# Nanobody variants against the PpiC domain of PrsA

The target is the PpiC domain of the foldase protein PrsA from Lactococcus lactis subsp. cremoris.

Target sequence: QPKVTVQHILTSDEDTAKQVISDLAAGKDFAMLAKTDSIDTATKDNGGKISFELNNKTLDATFKDAAYKLKNGDYTQTPVKVTDGYEVIKMIN

Starting nanobody, numbered sequentially rather than by an antibody scheme: QLQLVESGGGLVQAGGSMRLSCAASRNVEHYTMGWHRQAPGKQRELVAKIVATNTKYADSVKGRFTISRDNTKNTVYLQMNSLKVEDTAVYYCAATRSLFNQTYWGQGTQVTVSS

Folding the sequences together gives this model.
Amino acid sequence: QPKVTVQHILTSDEDTAKQVISDLAAGKDFAMLAKTDSIDTATKDNGGKISFELNNKTLDATFKDAAYKLKNGDYTQTPVKVTDGYEVIKMIN
Amino acid sequence: QLQLVESGGGLVQAGGSMRLSCAASRNVEHYTMGWHRQAPGKQRELVAKIVATNTKYADSVKGRFTISRDNTKNTVYLQMNSLKVEDTAVYYCAATRSLFNQTYWGQGTQVTVSS
Repeated sequence: QPKVTVQHILTSDEDTAKQVISDLAAGKDFAMLAKTDSIDTATKDNGGKISFELNNKTLDATFKDAAYKLKNGDYTQTPVKVTDGYEVIKMIN
Repeated sequence: QLQLVESGGGLVQAGGSMRLSCAASRNVEHYTMGWHRQAPGKQRELVAKIVATNTKYADSVKGRFTISRDNTKNTVYLQMNSLKVEDTAVYYCAATRSLFNQTYWGQGTQVTVSS
């Protein structure tokens, strides 16, 4: 099955996610922002990378919907609300 | 595959304190850990959760209950102070990976607060 790979940053509050988006627009590196700002300890030290199959059924639907709207290299322009906080997502492929 | 076992429940007088423990069968450092409770005739409700170091509490327990974790022991705790009769319930430990819909549950431990 085809796989989707994204980078993501989970924050506990919306203002932090907005700051991450502002920092990305200013040219800061996504992987470094993941290391400093993400609370997802599973991925923060690996650039925020997560891969999943296109037909994955267990991943948060709001997260997947936001990811699927992105072109490669693009990132979400507004925080994505998920169960444990707010996500910033960048499509890799 | 992940198993959770609660302990520490029992009978306590109102105003008293009690600490619940949740032992995990493997490392849960990357899980959102939480405590839920279900009183007779009521739906199960979130009491407290911890995502990395960030905690969230139900309004009814704020200032009285504290969730904490010790990743070296794969254990999560709920310290319950100033207990009220309304806190009487079966308390369940829960583990969820962030962004995933699957939650692992323990068997529950009964907490009974007498007046």

All structures here are computer models, and every effect on binding is predicted from them, not measured.

## S98G and N101D

In the binder's CDR3, S98 hydrogen-bonds to target D84, and N101 shares a backbone hydrogen bond with target T58. Replacing both is predicted to weaken binding greatly, and the variant cannot be placed reliably. Glycine may loosen the loop, or aspartate may be repelled by nearby target D60, but the two effects cannot be separated.

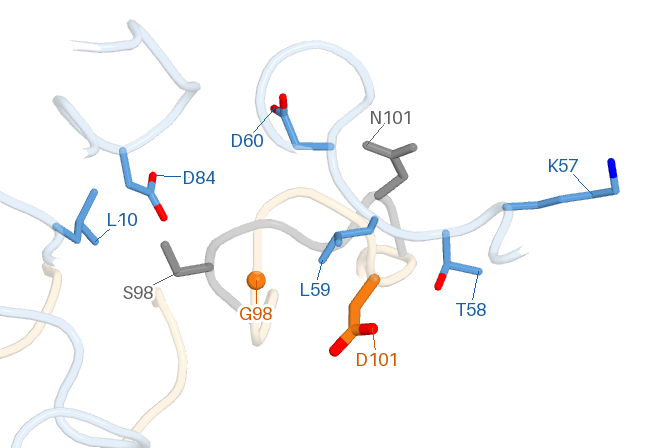
S98G and N101D laid onto the earlier design's pose, with old side chains gray, new ones orange, and target residues, including T58, D60 and D84, blue. Only one of the repeated predictions is pictured each time, with dashes for its possible hydrogen bonds; the text counts only contacts that most of the models share.

## T32R

T32 in CDR1 lies against target D84 and hydrogen-bonds to it. Arginine is expected to reduce affinity. Its contacts are uncertain, but it may be too long for a spot that threonine fits, even though its charge complements aspartate.

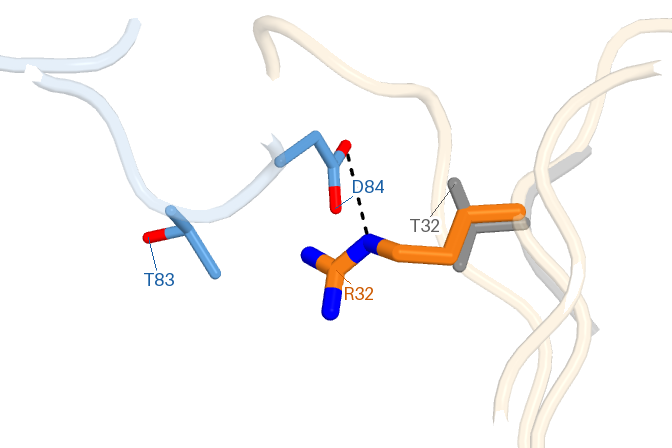
T32R beside target T83 and D84.

## N54L

N54 in CDR2 rests against target S12. With leucine, predicted binding is about the same, and the replacement is not kept. The new side chain meets target I39 instead, apparently trading one contact for another of similar worth.

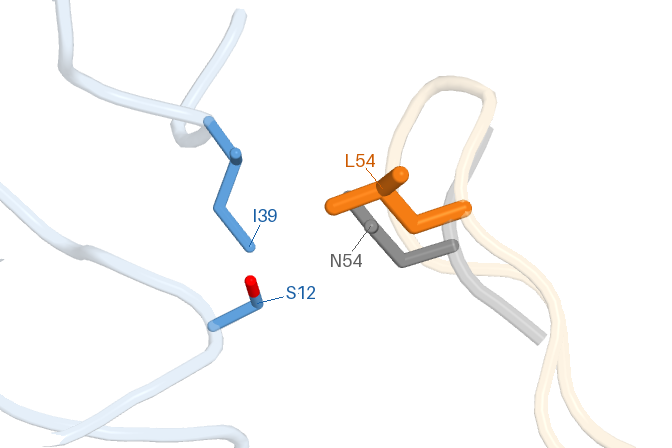
N54L with target S12 and I39.

## V51L

V51 in CDR2 sits against target I39 and D84. Leucine brings no clear predicted change, so valine stays. The longer side chain touches I39 but no longer D84, which suggests that the hydrophobic contact is the more important one.

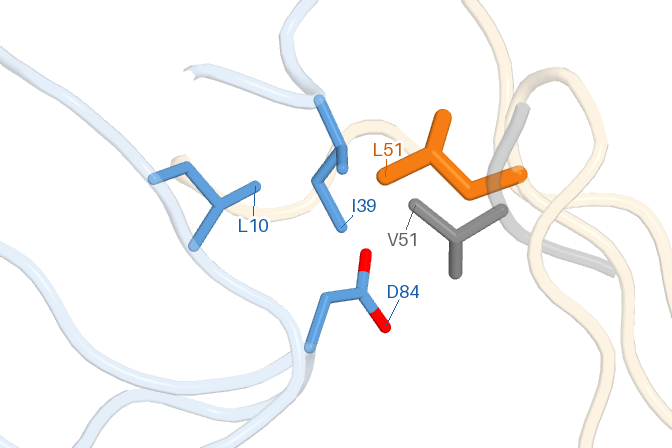
V51L near target L10, I39 and D84.

## F100I

The ring of F100 in CDR3 lies on target loop residues T58 and L59. Isoleucine gives a large predicted loss, with no dependable model of the complex. Hydrophobicity alone seems insufficient: a smaller, branched side chain probably cannot cover the surface that the flat ring does.

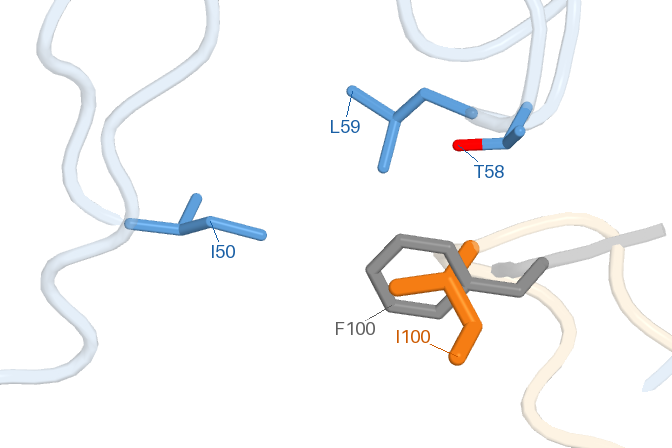
F100I with target I50, T58 and L59.

## A52L and F100V

A52 in CDR2 only grazes target I39 and T41, while binder F100 covers target T58 and L59. Together these replacements are expected to reduce affinity sharply, and the binding geometry is unresolved. Losing the ring could be enough, as with F100I, so the effect of A52L remains unknown.

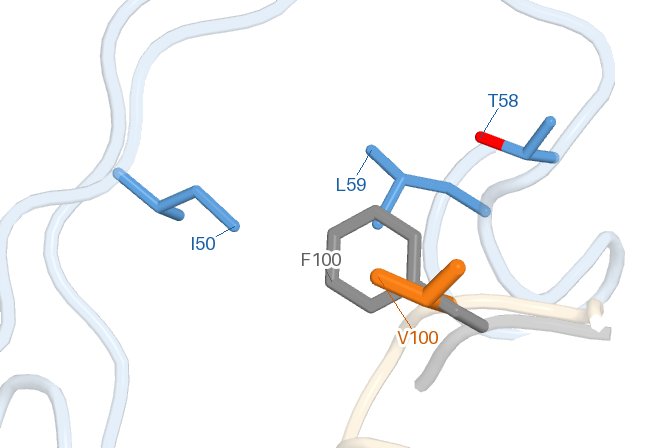
F100V near target I50, T58 and L59.

## V51H

This variant puts histidine where binder V51 meets target I39 and D84. Binding is predicted to be much weaker. No trustworthy pose emerges, but a rigid, polar ring plausibly suits the aliphatic surface of I39 less well than valine or leucine does.

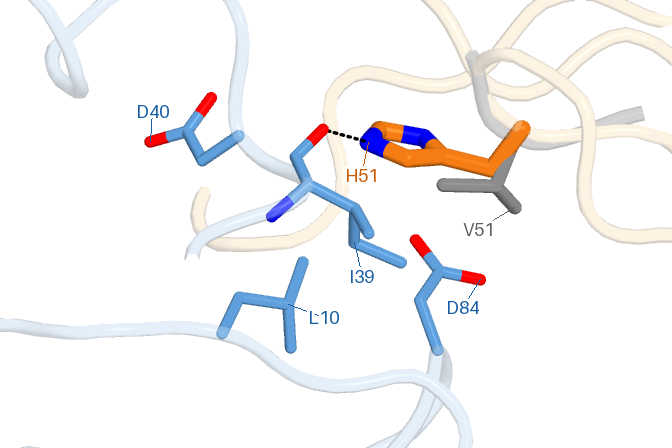
V51H among target L10, I39, D40 and D84.

## L99V

L99 in CDR3 nestles among target L59, F63, V82 and E87, and its backbone hydrogen-bonds to that of target D60. Valine is a predicted loss. The new contacts cannot be assigned, though the shorter side chain probably reaches less deeply into this largely hydrophobic pocket.

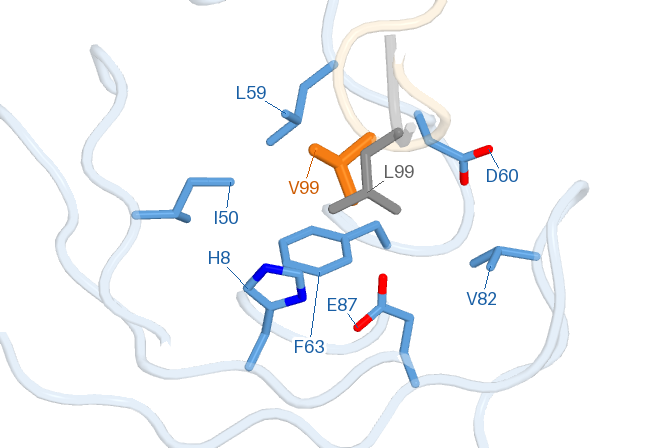
L99V with target L59, D60, F63, V82 and E87.

## A52F

Binder A52, in faint contact with target I39 and T41, becomes phenylalanine. The replacement is predicted to weaken binding substantially, and the nanobody has no well-defined placement. Light contact need not mean spare room, and the ring may crowd the target loop.

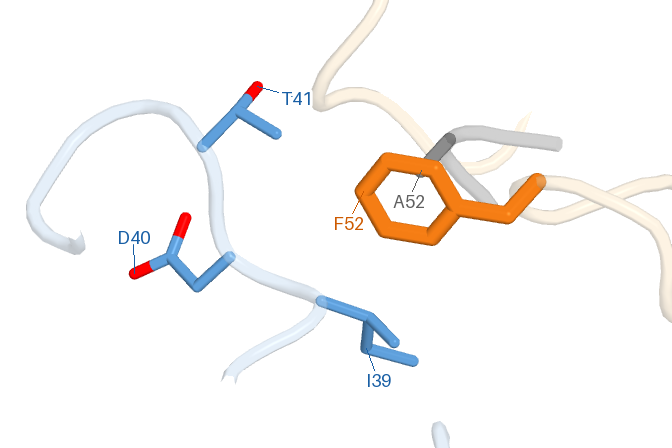
A52F beside target I39, D40 and T41.

## N101I

The starting nanobody is still the best design so far, and its N101 meets target T58 through a backbone hydrogen bond. Isoleucine is expected to enhance affinity and is carried forward.

I101 keeps the bond and also presses against T58, whose methyl group offers a nonpolar partner, a likely source of the gain. Elsewhere, binder K56 gains a hydrogen bond to the backbone of target S12, and binder L99 exchanges contact with target V82 for target H8.

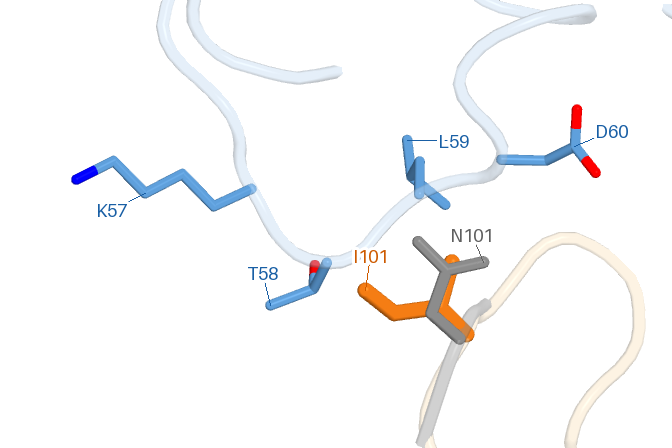
N101I along target K57, T58, L59 and D60.

## H30Y and V51I

H30 in CDR1 hydrogen-bonds to target T41 and lies against T41 and A42, while binder V51 touches target I39 and D84. The pair gives a predicted loss relative to the N101I design.

Y30 keeps the packing but loses the hydrogen bond, I51 retains valine's partners, and binder N54 loses its packing against target S12. The missing bond is a plausible cause, although this variant does not isolate it.

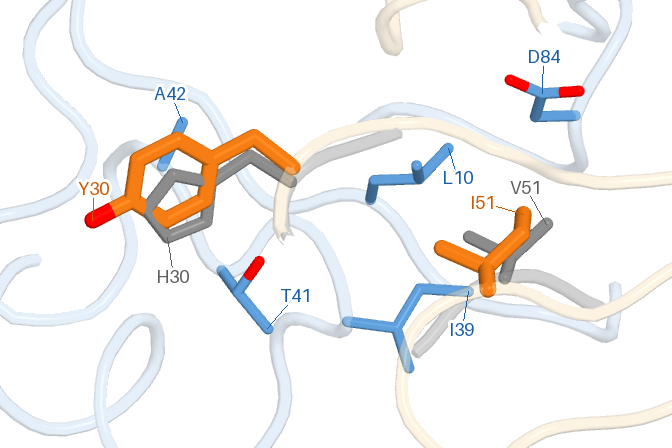
H30Y and V51I with target I39, T41, A42 and D84.

## L99Y

Binder L99 now sits against target H8, F63 and E87, with its backbone bonded to target D60. A large drop in affinity is expected with tyrosine. The pose is too uncertain to read, but the pocket may lack room for a ring and its hydroxyl.

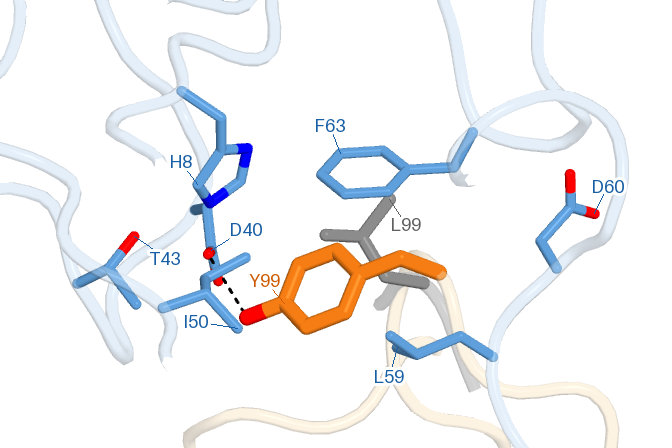
L99Y among target H8, I50, L59, D60 and F63.

## V51I

Here the only replacement is at binder V51, next to target I39 and D84. Predicted affinity is essentially unchanged, and valine is retained. Isoleucine touches the same residues, so an extra carbon seems tolerated. This points to H30Y as the likelier cause of the earlier pair's loss.

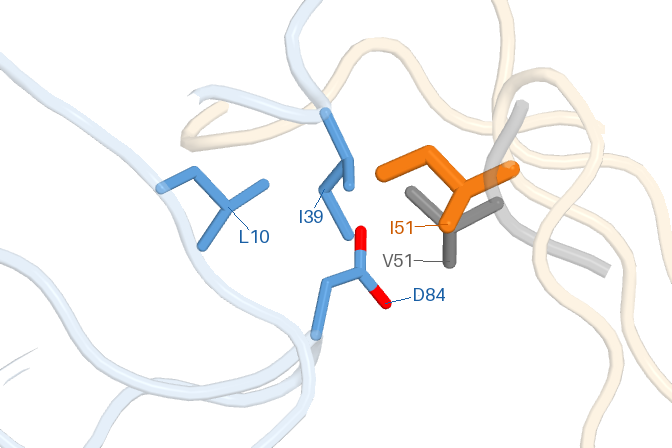
V51I near target L10, I39 and D84.

## S98P

In the best design so far, S98 in CDR3 only brushes target L10, D40 and D84. Proline is predicted to strengthen binding greatly and joins N101I.

It touches the same residues just as lightly, so contacts do not explain the gain. Proline restricts the backbone and may hold CDR3 in a shape that presents L99 and F100 to the target.

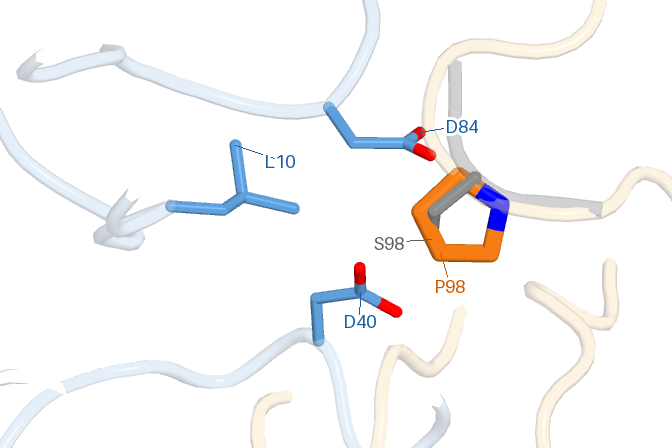
S98P with target L10, D40 and D84.

## F100I and I101M

Binder F100 covers target T58 and L59, and binder I101 both touches T58 and bonds to its backbone. The double replacement brings a large predicted loss.

M101 preserves isoleucine's contacts, but I100 hardly reaches T58 and L59. The loop also resettles: binder P98 meets target D40, and binder L99 leaves target H8 for D60 and V82. Loss of the ring is the likely cause, given the result for F100I alone.

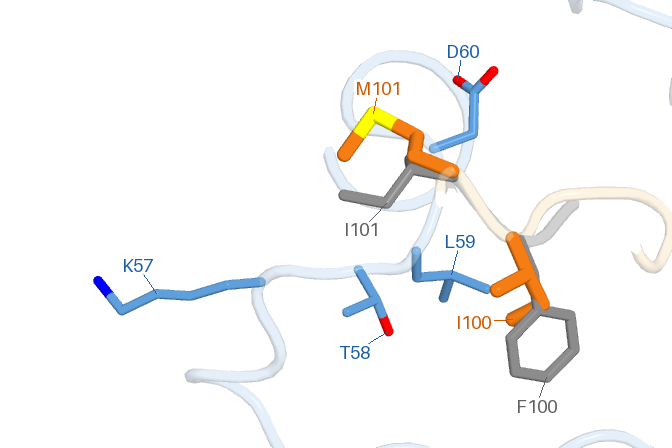
F100I and I101M along target K57, T58, L59 and D60.

## N54V and T96S

N54 in CDR2 now hydrogen-bonds to target S12 as well as resting on it, while T96 in CDR3 has no consistent target contact. This variant is expected to enhance affinity, and both replacements are kept.

V54 stays against S12 without the hydrogen bond, and S96 still makes no lasting contact. The contacts offer no clear reason for the gain. Either replacement might act through loop shape, and neither can be credited alone.

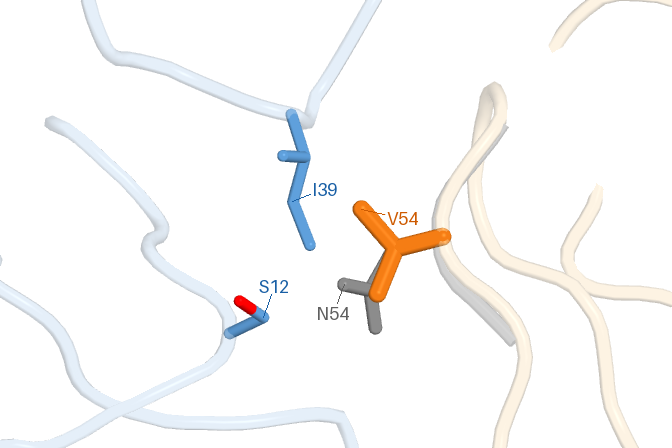
N54V beside target S12 and I39.

## H30G

Binder H30 lies on target T41 and A42, hydrogen-bonding to T41 and to the backbone of A42. Removing its side chain is predicted to weaken binding. Glycine retains only a faint touch on T41. Together with the H30Y variant, this suggests that histidine's polar bonds matter and bulk alone cannot replace them.

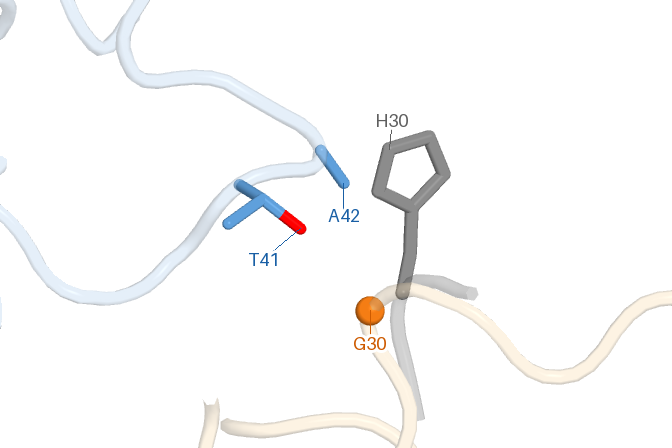
H30G with target T41 and A42.

## L99S

Binder L99 occupies the pocket lined by target H8, F63 and E87 and pairs with the backbone of target D60. With serine, the predicted loss is large.

S99 keeps the backbone bond and adds a hydrogen bond to E87, but leucine's packing is gone. Binder P98 gains contact with target D40, and binder H30 loses its bond to target A42. The new polar bond apparently cannot make up for an emptied pocket.

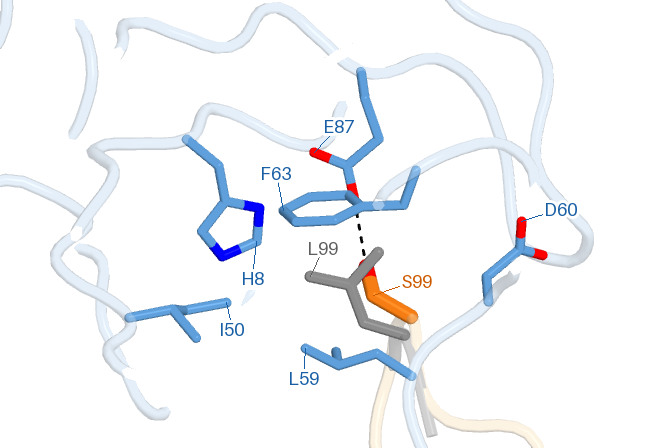
L99S among target H8, D60, F63 and E87.

## The design with N54V, T96S, S98P and N101I

The best design overall carries these four replacements. It is predicted to bind much more strongly than the starting nanobody, and its interface is modelled with confidence.

Final sequence: QLQLVESGGGLVQAGGSMRLSCAASRNVEHYTMGWHRQAPGKQRELVAKIVATVTKYADSVKGRFTISRDNTKNTVYLQMNSLKVEDTAVYYCAASRPLFIQTYWGQGTQVTVSS

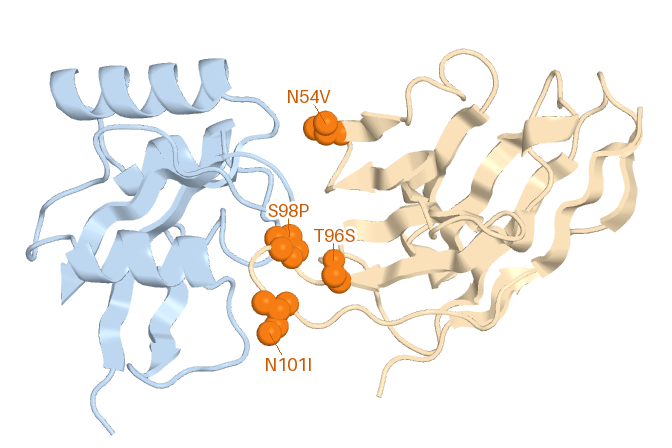
The whole final complex, with the target pale blue, the binder pale orange, and the side chains of V54, S96, P98 and I101 as orange spheres.

The predictions favor a binder whose CDR3 fits closely along target T58 to D60. Binder position 99 prefers leucine against target H8, F63 and E87, with shorter, polar and aromatic alternatives all faring worse. Position 100 favors phenylalanine's ring over target T58 and L59, and position 101 a nonpolar side chain such as isoleucine on T58. Backbone hydrogen bonds to target T58 and D60 accompany this packing. Proline is strongly preferred at position 98, where it rests on target L10 in the final model and may stiffen the loop.

Around this core, the models favor histidine at binder position 30 for its bonds to target T41 and A42, and threonine over arginine at 32, facing target D84. Binder K49 forms a salt bridge with D84 and bonds to the backbone of target T83, though no variant tests it. Against target I39, binder position 51 accepts valine, leucine or isoleucine, and 52 appears best kept small. Binder V54 and S96 are supported only as a pair.

The predictions argue against histidine at 51, a bulky ring at 52, removing the ring at 100, and giving up the pocket packing at 99 for a hydrogen bond.